Mutating a minibinder against a DUF4252 domain-containing protein

The target was a DUF4252 domain-containing protein from Bacteroidota.

Target sequence: MAKTIFTLLIILTGFNTLNCKRPMNHAQEFEEIYYEASSRGYFLSISINPEDLKIIKERGGDVVTSVLNENERDELHTVLNQIDLKTLSDLEAPSTKSTFDGAHMAFLRVSVPEQAFESQIFDHGNPPKKIEPLVRLILNLANVD

Starting binder sequence: QLEERLARYGRVLQRLARKLGEAAAEMGPEAGIASFSASDWKQLLFALDMYAYLEEEVEEQRRRQQQQ

Predicted structure:
Amino acid sequence: MAKTIFTLLIILTGFNTLNCKRPMNHAQEFEEIYYEASSRGYFLSISINPEDLKIIKERGGDVVTSVLNENERDELHTVLNQIDLKTLSDLEAPSTKSTFDGAHMAFLRVSVPEQAFESQIFDHGNPPKKIEPLVRLILNLANVD
Amino acid sequence: QLEERLARYGRVLQRLARKLGEAAAEMGPEAGIASFSASDWKQLLFALDMYAYLEEEVEEQRRRQQQQ
């Protein structure tokens, strides 16, 4: 309890920390595409690099690795290039919710050389429209519904 | 792993605090708070809950490592 209150106070007093927006490279040469969905009793992470895809389905769980074929990599690049990464953090999550809306929350992170872009938190499976094609592709590649 | 996740929710909280501070500077504290969307509030509450949860997990992990 007291640590949580101190943590809030430290974060609030630190809100003046500068967030510098850097000139961005488009995502054609990404280093990592990372999608995570979690709640107190649920954890899913999907990490895609140019060589492979790694999935973890529970905290401390085994890493499942699969290799992307050329068609999958091409589709990923095509979908990724349709997204303006510099706006990723500005995309507002949809307010509409499913029955299990509060169970899992997700975010998307895309890392390029020397820079990373991170979305706001949204309901798992209900991303902002502009990144919906990428999120859908990521989940399909990982065989996650 | 735990420390990285804790830091991520810390960044979420810092971003929301900055957004609130900017809104308060532009339109005053009351109007700034009212400008927070349902999505903003949901993210704030989720990040606060996760941050508190993960902070306690990090401390528990540290205590167990020290007792081994």

Every structure and binding outcome here is a computed prediction, and none was measured.

Step 1. I'd call Leu13 to Tyr, Ala52 to Leu and Glu55 to Val, taken together, neutral for predicted binding. The binder's Leu13 had packed against the target's Ile11, and its Glu55 had grazed target Lys3. None of the new residues made a lasting contact, and the binder shifted, bringing its Phe46 against target Ser38. The lost contacts were apparently dispensable or offset. The starting design remained the incumbent, the best design so far.

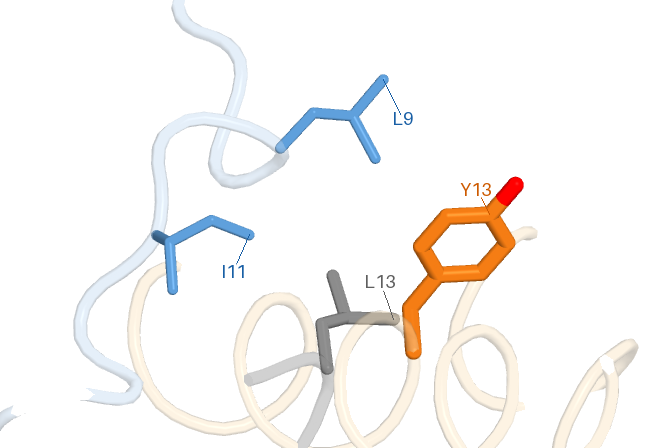
Leu13 to Tyr near target Leu9 and Ile11, with the old side chain in gray, the new one in orange and the target's residues in blue. Only one of the repeated predictions is pictured each time, with dashes for its possible hydrogen bonds; a bond that most other predictions lack is treated as absent in the text.

Step 2. With Met50 to Gln, the binder was predicted to hold the target about as firmly. The methionine, in helix 3, had rested on target Ser39, whereas the more polar glutamine only brushed target Ser38 and Arg59. As the binder moved, its Tyr9 lost a hydrogen bond to Ser38 and its Phe46 settled against that serine, perhaps an even trade. The incumbent stayed.

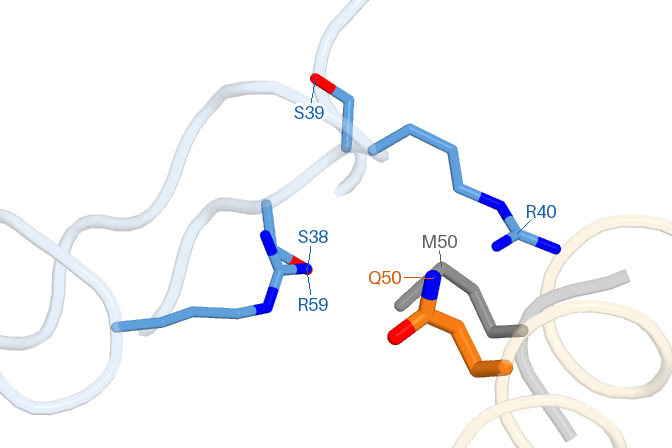
Met50 to Gln, with target Ser38, Ser39, Arg40 and Arg59.

Step 3. Ala17 to Lys, Glu55 to Asp and Glu59 to Ile together probably impaired binding, and the model could not place the variant reliably. Binder Ala17 and Glu55 had only skimmed target Phe15 and Lys3, respectively, and binder Glu59 had no regular partner. Such faint contacts did not explain the decline. The mutations were dropped.

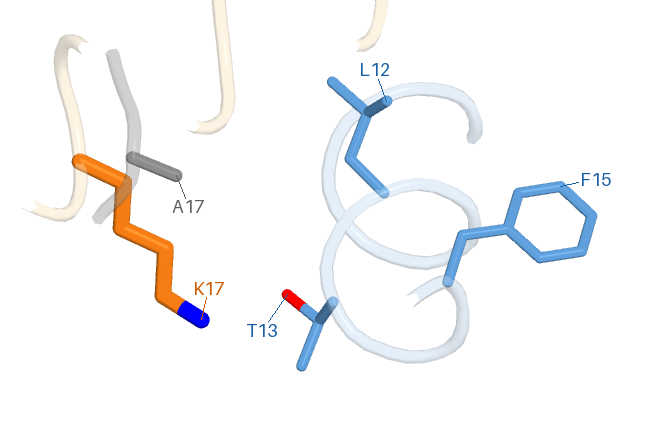
Ala17 to Lys beside target Leu12, Thr13 and Phe15.

Step 4. For the variant with Arg5 to His, Lys42 to Asp and Phe46 to Thr, predicted binding deteriorated sharply, and its placement was uncertain. Binder Arg5 had paired with target Glu36, Lys42 with target Asp123, and Phe46 had covered target Met105 and Ile121. An aspartate facing Asp123 would be repelled, and threonine offers far less hydrophobic surface than phenylalanine. Any of the mutations could have contributed, and none was kept.

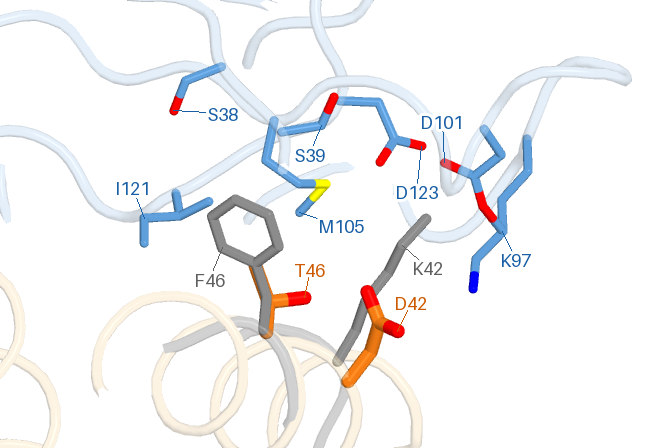
Phe46 to Thr and Lys42 to Asp, overlaid on the earlier pose, with target residues including Met105, Ile121 and Asp123.

Step 5. I'd call Arg5 to Glu a winner for predicted binding. In helix 1, the arginine had formed a salt bridge with target Glu36 while lying close to the like-charged target Arg59. Glutamate reversed the arrangement, bridging to Arg59 and sitting near Glu36, and it still packed on target Phe43. Elsewhere, binder Met50 reached target Arg40, and binder Gln43 lost a hydrogen bond to the backbone of target Ile121. Between these opposite charges, Arg59 seemed the more rewarding partner. This variant became the incumbent.

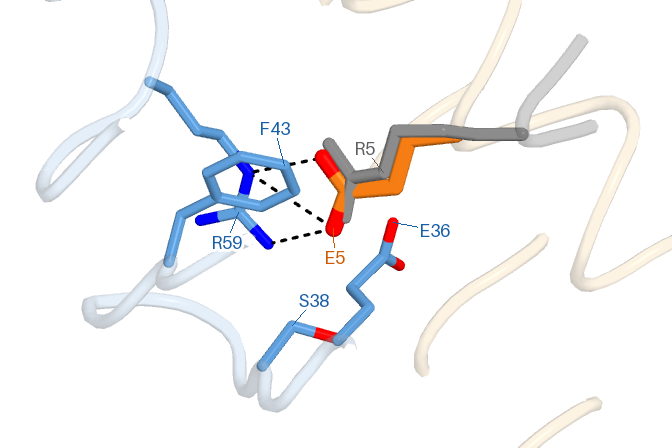
Arg5 to Glu among target Glu36, Ser38, Phe43 and Arg59.

Step 6. With Ser37 to His, Ser39 to Lys and Phe46 to Leu, the modelled binder held the target much less firmly. Its loop residue Ser37 had hydrogen-bonded to target Glu92, a link histidine did not keep. The new Lys39 formed a salt bridge with that glutamate, and Leu46 still touched target Met105. However, binder Lys42 came off Met105, and binder Arg15 and Gln43 lost contacts with target Gln120. The new salt bridge evidently could not make up for the other changes, and the incumbent stood.

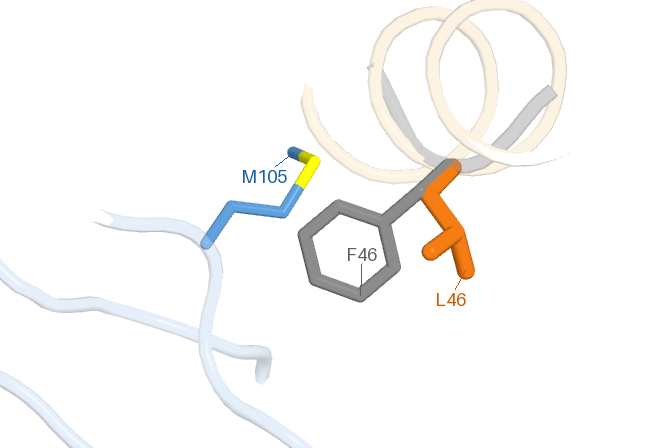
Phe46 to Leu beside target Met105, with the earlier binder overlaid on the new pose.

Step 7. Leu2 to Ile, Glu5 to Leu and Gln43 to His together probably impaired binding severely. Binder Leu5 packed on target Phe43 and Arg59 but had no charge for a salt bridge, and Ile2 reached Arg59 less well than leucine had. Binder His43 stayed on target Ile121 without glutamine's hydrogen bond to target Gln120. The pose moved, also separating binder Ser37 from target Glu92. Packing alone seemed a poor substitute for these polar links, and the variant was discarded.

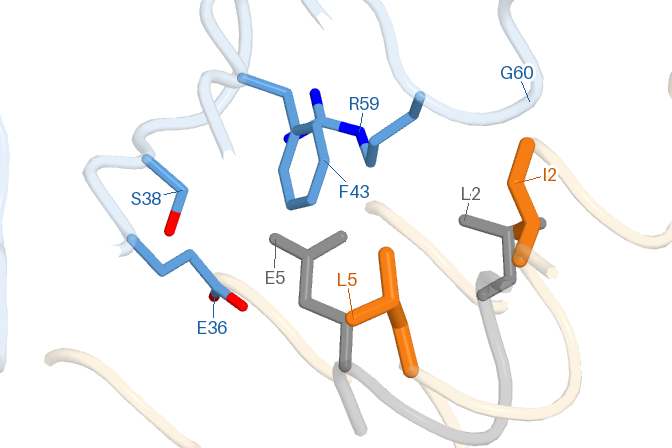
Glu5 to Leu and Leu2 to Ile, with target Glu36, Phe43, Arg59 and Gly60.

Step 8. For the variant with Leu2 to Gln, Gln43 to Ala and Phe46 to Tyr, predicted binding fell steeply, and no dependable arrangement of the complex emerged. Binder Leu2 had leaned on target Arg59, and Phe46 on target Met105. Binder Gln43 had bonded to target Gln120 and packed on Ile121, work that alanine's methyl group could hardly take over. That was a plausible cause, though untested alone. The incumbent was retained.

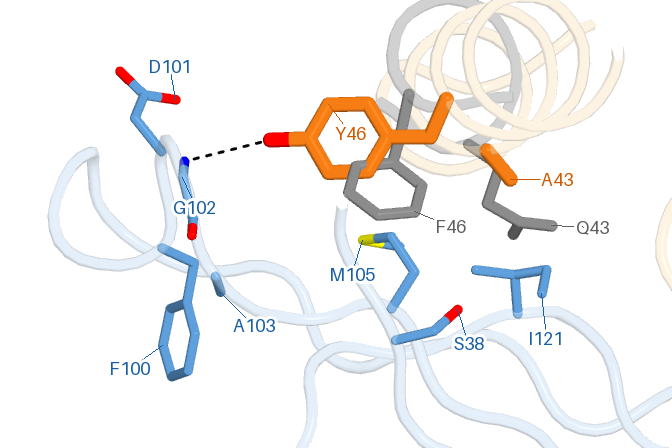
Phe46 to Tyr and Gln43 to Ala, with target residues including Ser38, Met105 and Ile121.

Step 9. I'd call the combination of Arg8 to His, Ala31 to Gly and Phe46 to Tyr a winner for modelled binding. Binder His8 gave up arginine's salt bridge with target Glu36, stayed on target Phe107 and hydrogen-bonded to target Glu118. Position 31, in helix 2, had no steady contact before or after. Binder Tyr46 packed on target Met105 and Ile121 and added hydrogen bonds to the backbones of target Ser38 and Met105.

A ring with a hydroxyl plausibly suited this mix of hydrophobic side chains and accessible backbone. The same tyrosine had appeared in step 8, so its companions mattered, and it could not take sole credit. All three mutations entered the incumbent.

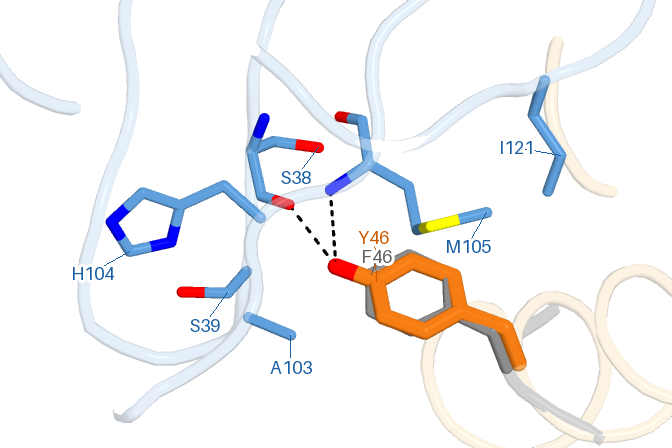
Phe46 to Tyr among target residues including Ser38, Ser39, Met105 and Ile121.

Step 10. With Tyr9 to Leu, Phe36 to Met and Leu45 to Ala, the binder was predicted to hold the target more firmly. Its Tyr9 had hydrogen-bonded to target Ser38, yet none of the replacements touched the target consistently. Instead, binder His8 and Val12 gained packing on target Ile121, and Arg15 on target Gln120, while Tyr46 lost its bond to the backbone of target Met105. Helix 1 may have seated better, although the contacts did not show which mutation was responsible. This variant became the incumbent.

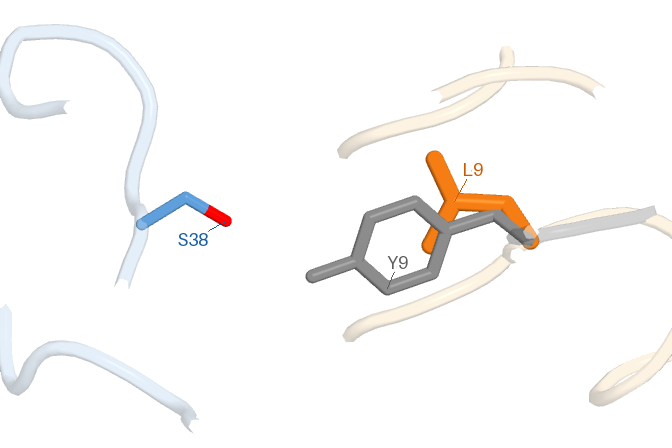
Tyr9 to Leu next to target Ser38.

Step 11. Met27 to Glu probably made no real difference to binding. Neither side chain at this helix 1 position engaged the target, so the added charge presumably had nothing there to attract or repel. The incumbent kept its methionine.

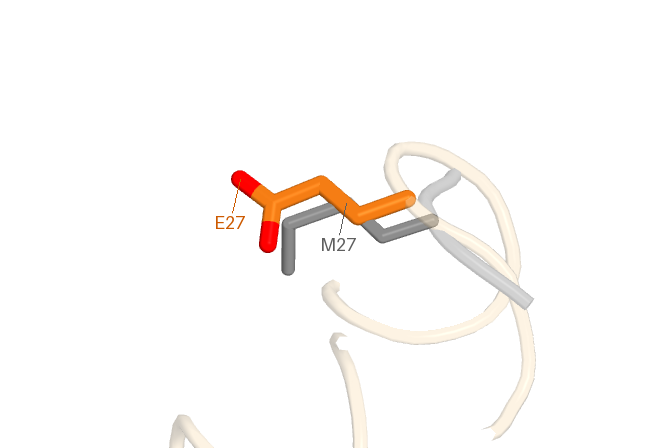
Met27 to Glu, with no target residue near enough to draw.

Step 12. For the variant with Glu5 to Ile, Ser39 to Thr and Tyr46 to Arg, predicted binding deteriorated greatly, and the model gave no trustworthy pose. Binder Ser39 had been only marginally involved. Isoleucine, however, could not reproduce Glu5's salt bridge with target Arg59, and arginine replaced the ring that had lain on target Met105 and Ile121 with a flexible, charged chain. Either loss could have been costly. The incumbent stayed.

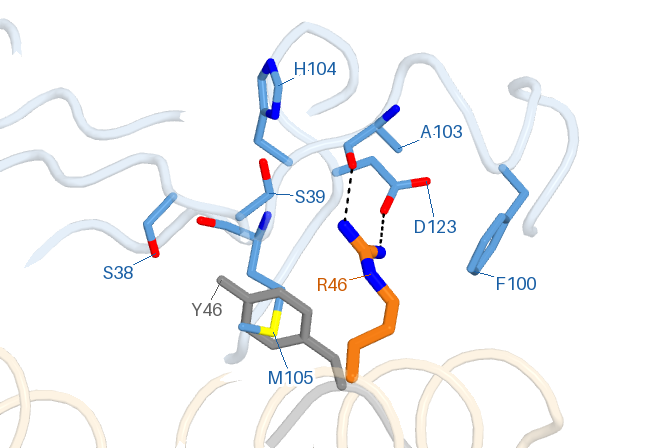
Tyr46 to Arg, with target residues including Ser38, Met105 and Asp123.

Step 13. I'd call Gln14 to Glu neutral for predicted binding. This helix 1 position made no sustained contact as either an amide or an acid, which likely explained why the charge was tolerated. The mutation was not carried forward.

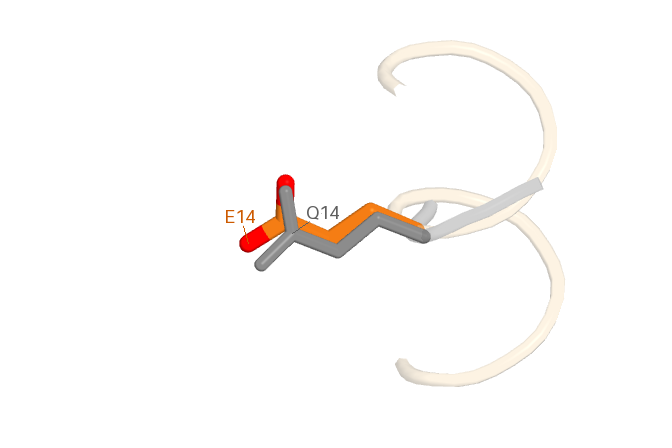
Gln14 to Glu, with no target residue within drawing range.

Step 14. With Leu2 to Gly, Glu5 to Asn and Tyr53 to His, the binder was predicted to hold the target far less firmly, and its position was left in doubt. Its Leu2 had only grazed target Arg59, but Glu5 had paired with that arginine, which the shorter, neutral asparagine could not do by charge. Binder Tyr53 had packed on target Arg40 and bonded to its backbone, a reach histidine may have lacked. Glycine could also have loosened the start of helix 1. None of these was adopted.

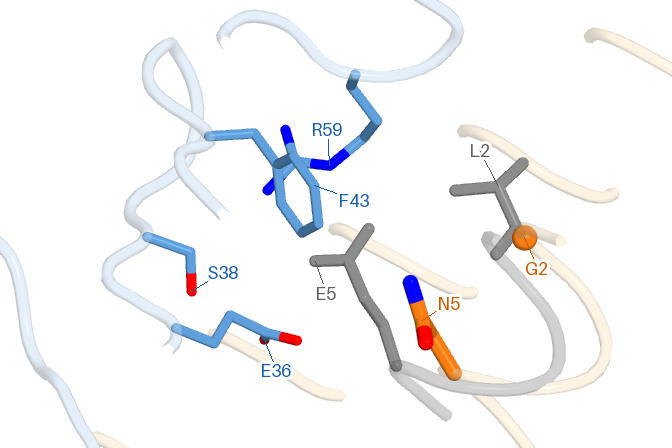
Glu5 to Asn and Leu2 to Gly, overlaid on the earlier pose, with target Glu36, Ser38, Phe43 and Arg59.

Step 15. Asp40 to Phe probably left binding about where it was. The aspartate, early in helix 3, had only brushed target Gln120, and the ring found no stable partner. Binder His8 traded packing on target Ile121 for Glu118, while binder Arg11 lost both its salt bridge with Glu118 and its unfavorable closeness to target Arg109. These changes may have cancelled out. The incumbent was unchanged.

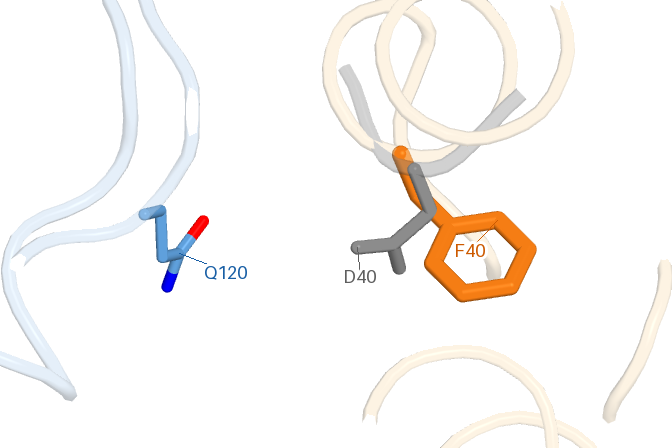
Asp40 to Phe near target Gln120.

Step 16. For the Lys42 to Phe variant, predicted binding deteriorated. The helix 3 lysine had laid its hydrocarbon stem on target Met105 and paired its charged tip with target Asp123. Phenylalanine packed on Met105 and target Thr96 but could not form the salt bridge, and binder Gln43 lost the hydrogen bond it had by then regained to the backbone of target Ile121. This lone mutation suggested that the charge was worth more than extra packing. Lysine stayed.

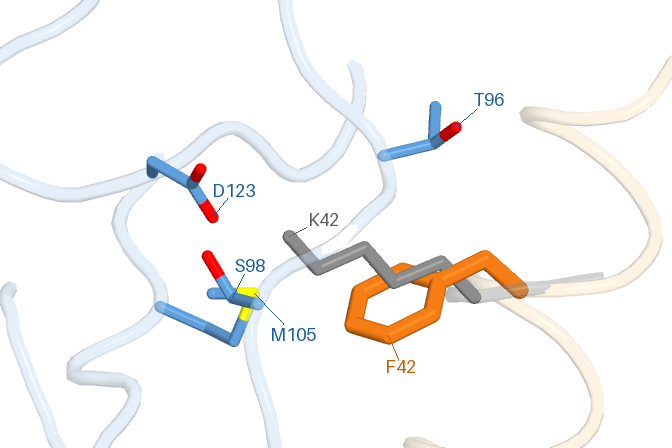
Lys42 to Phe among target Thr96, Ser98, Met105 and Asp123.

The best design overall was the incumbent from step 10, carrying Arg5 to Glu, Arg8 to His, Tyr9 to Leu, Ala31 to Gly, Phe36 to Met, Leu45 to Ala and Phe46 to Tyr. It was predicted to bind far better than the starting design, with a confidently modelled interface.

Final binder sequence: QLEEELAHLGRVLQRLARKLGEAAAEMGPEGGIASMSASDWKQLAYALDMYAYLEEEVEEQRRRQQQQ

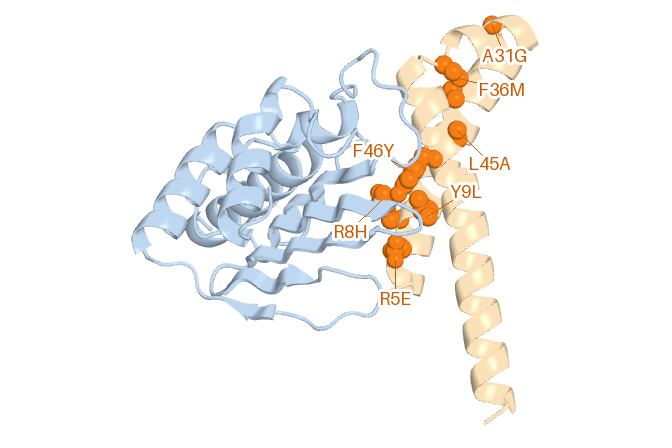
The final complex, with the target in pale blue, the binder in pale orange and the side chains that differ from the start as orange spheres.

Against this target, the predictions favored hydrophobic packing bordered by matched polar groups, supplied mainly by helices 1 and 3. The clearest preferences came from single mutations: glutamate over arginine at binder position 5, facing target Arg59, and lysine over phenylalanine at 42, spanning target Met105 and Asp123.

Evidence from combined mutations also favored an aromatic ring at binder position 46 over target Met105 and Ile121, with tyrosine adding hydrogen bonds to target Ser38. It supported keeping binder Gln43 for target Gln120 and Ile121, Ser37 for target Glu92, and Tyr53 for target Arg40. In the final model, binder His8 and Val12 covered the hydrophobic patch at target Phe107 and Ile121, and binder Asp49, never mutated, paired with Arg40.

The predictions argued against removing the charges at binder positions 5 and 42 and, less conclusively, against replacing Gln43 or giving up the ring at 46. The single mutations tried at binder positions 14, 27, 40 and 50 offered no predicted gain.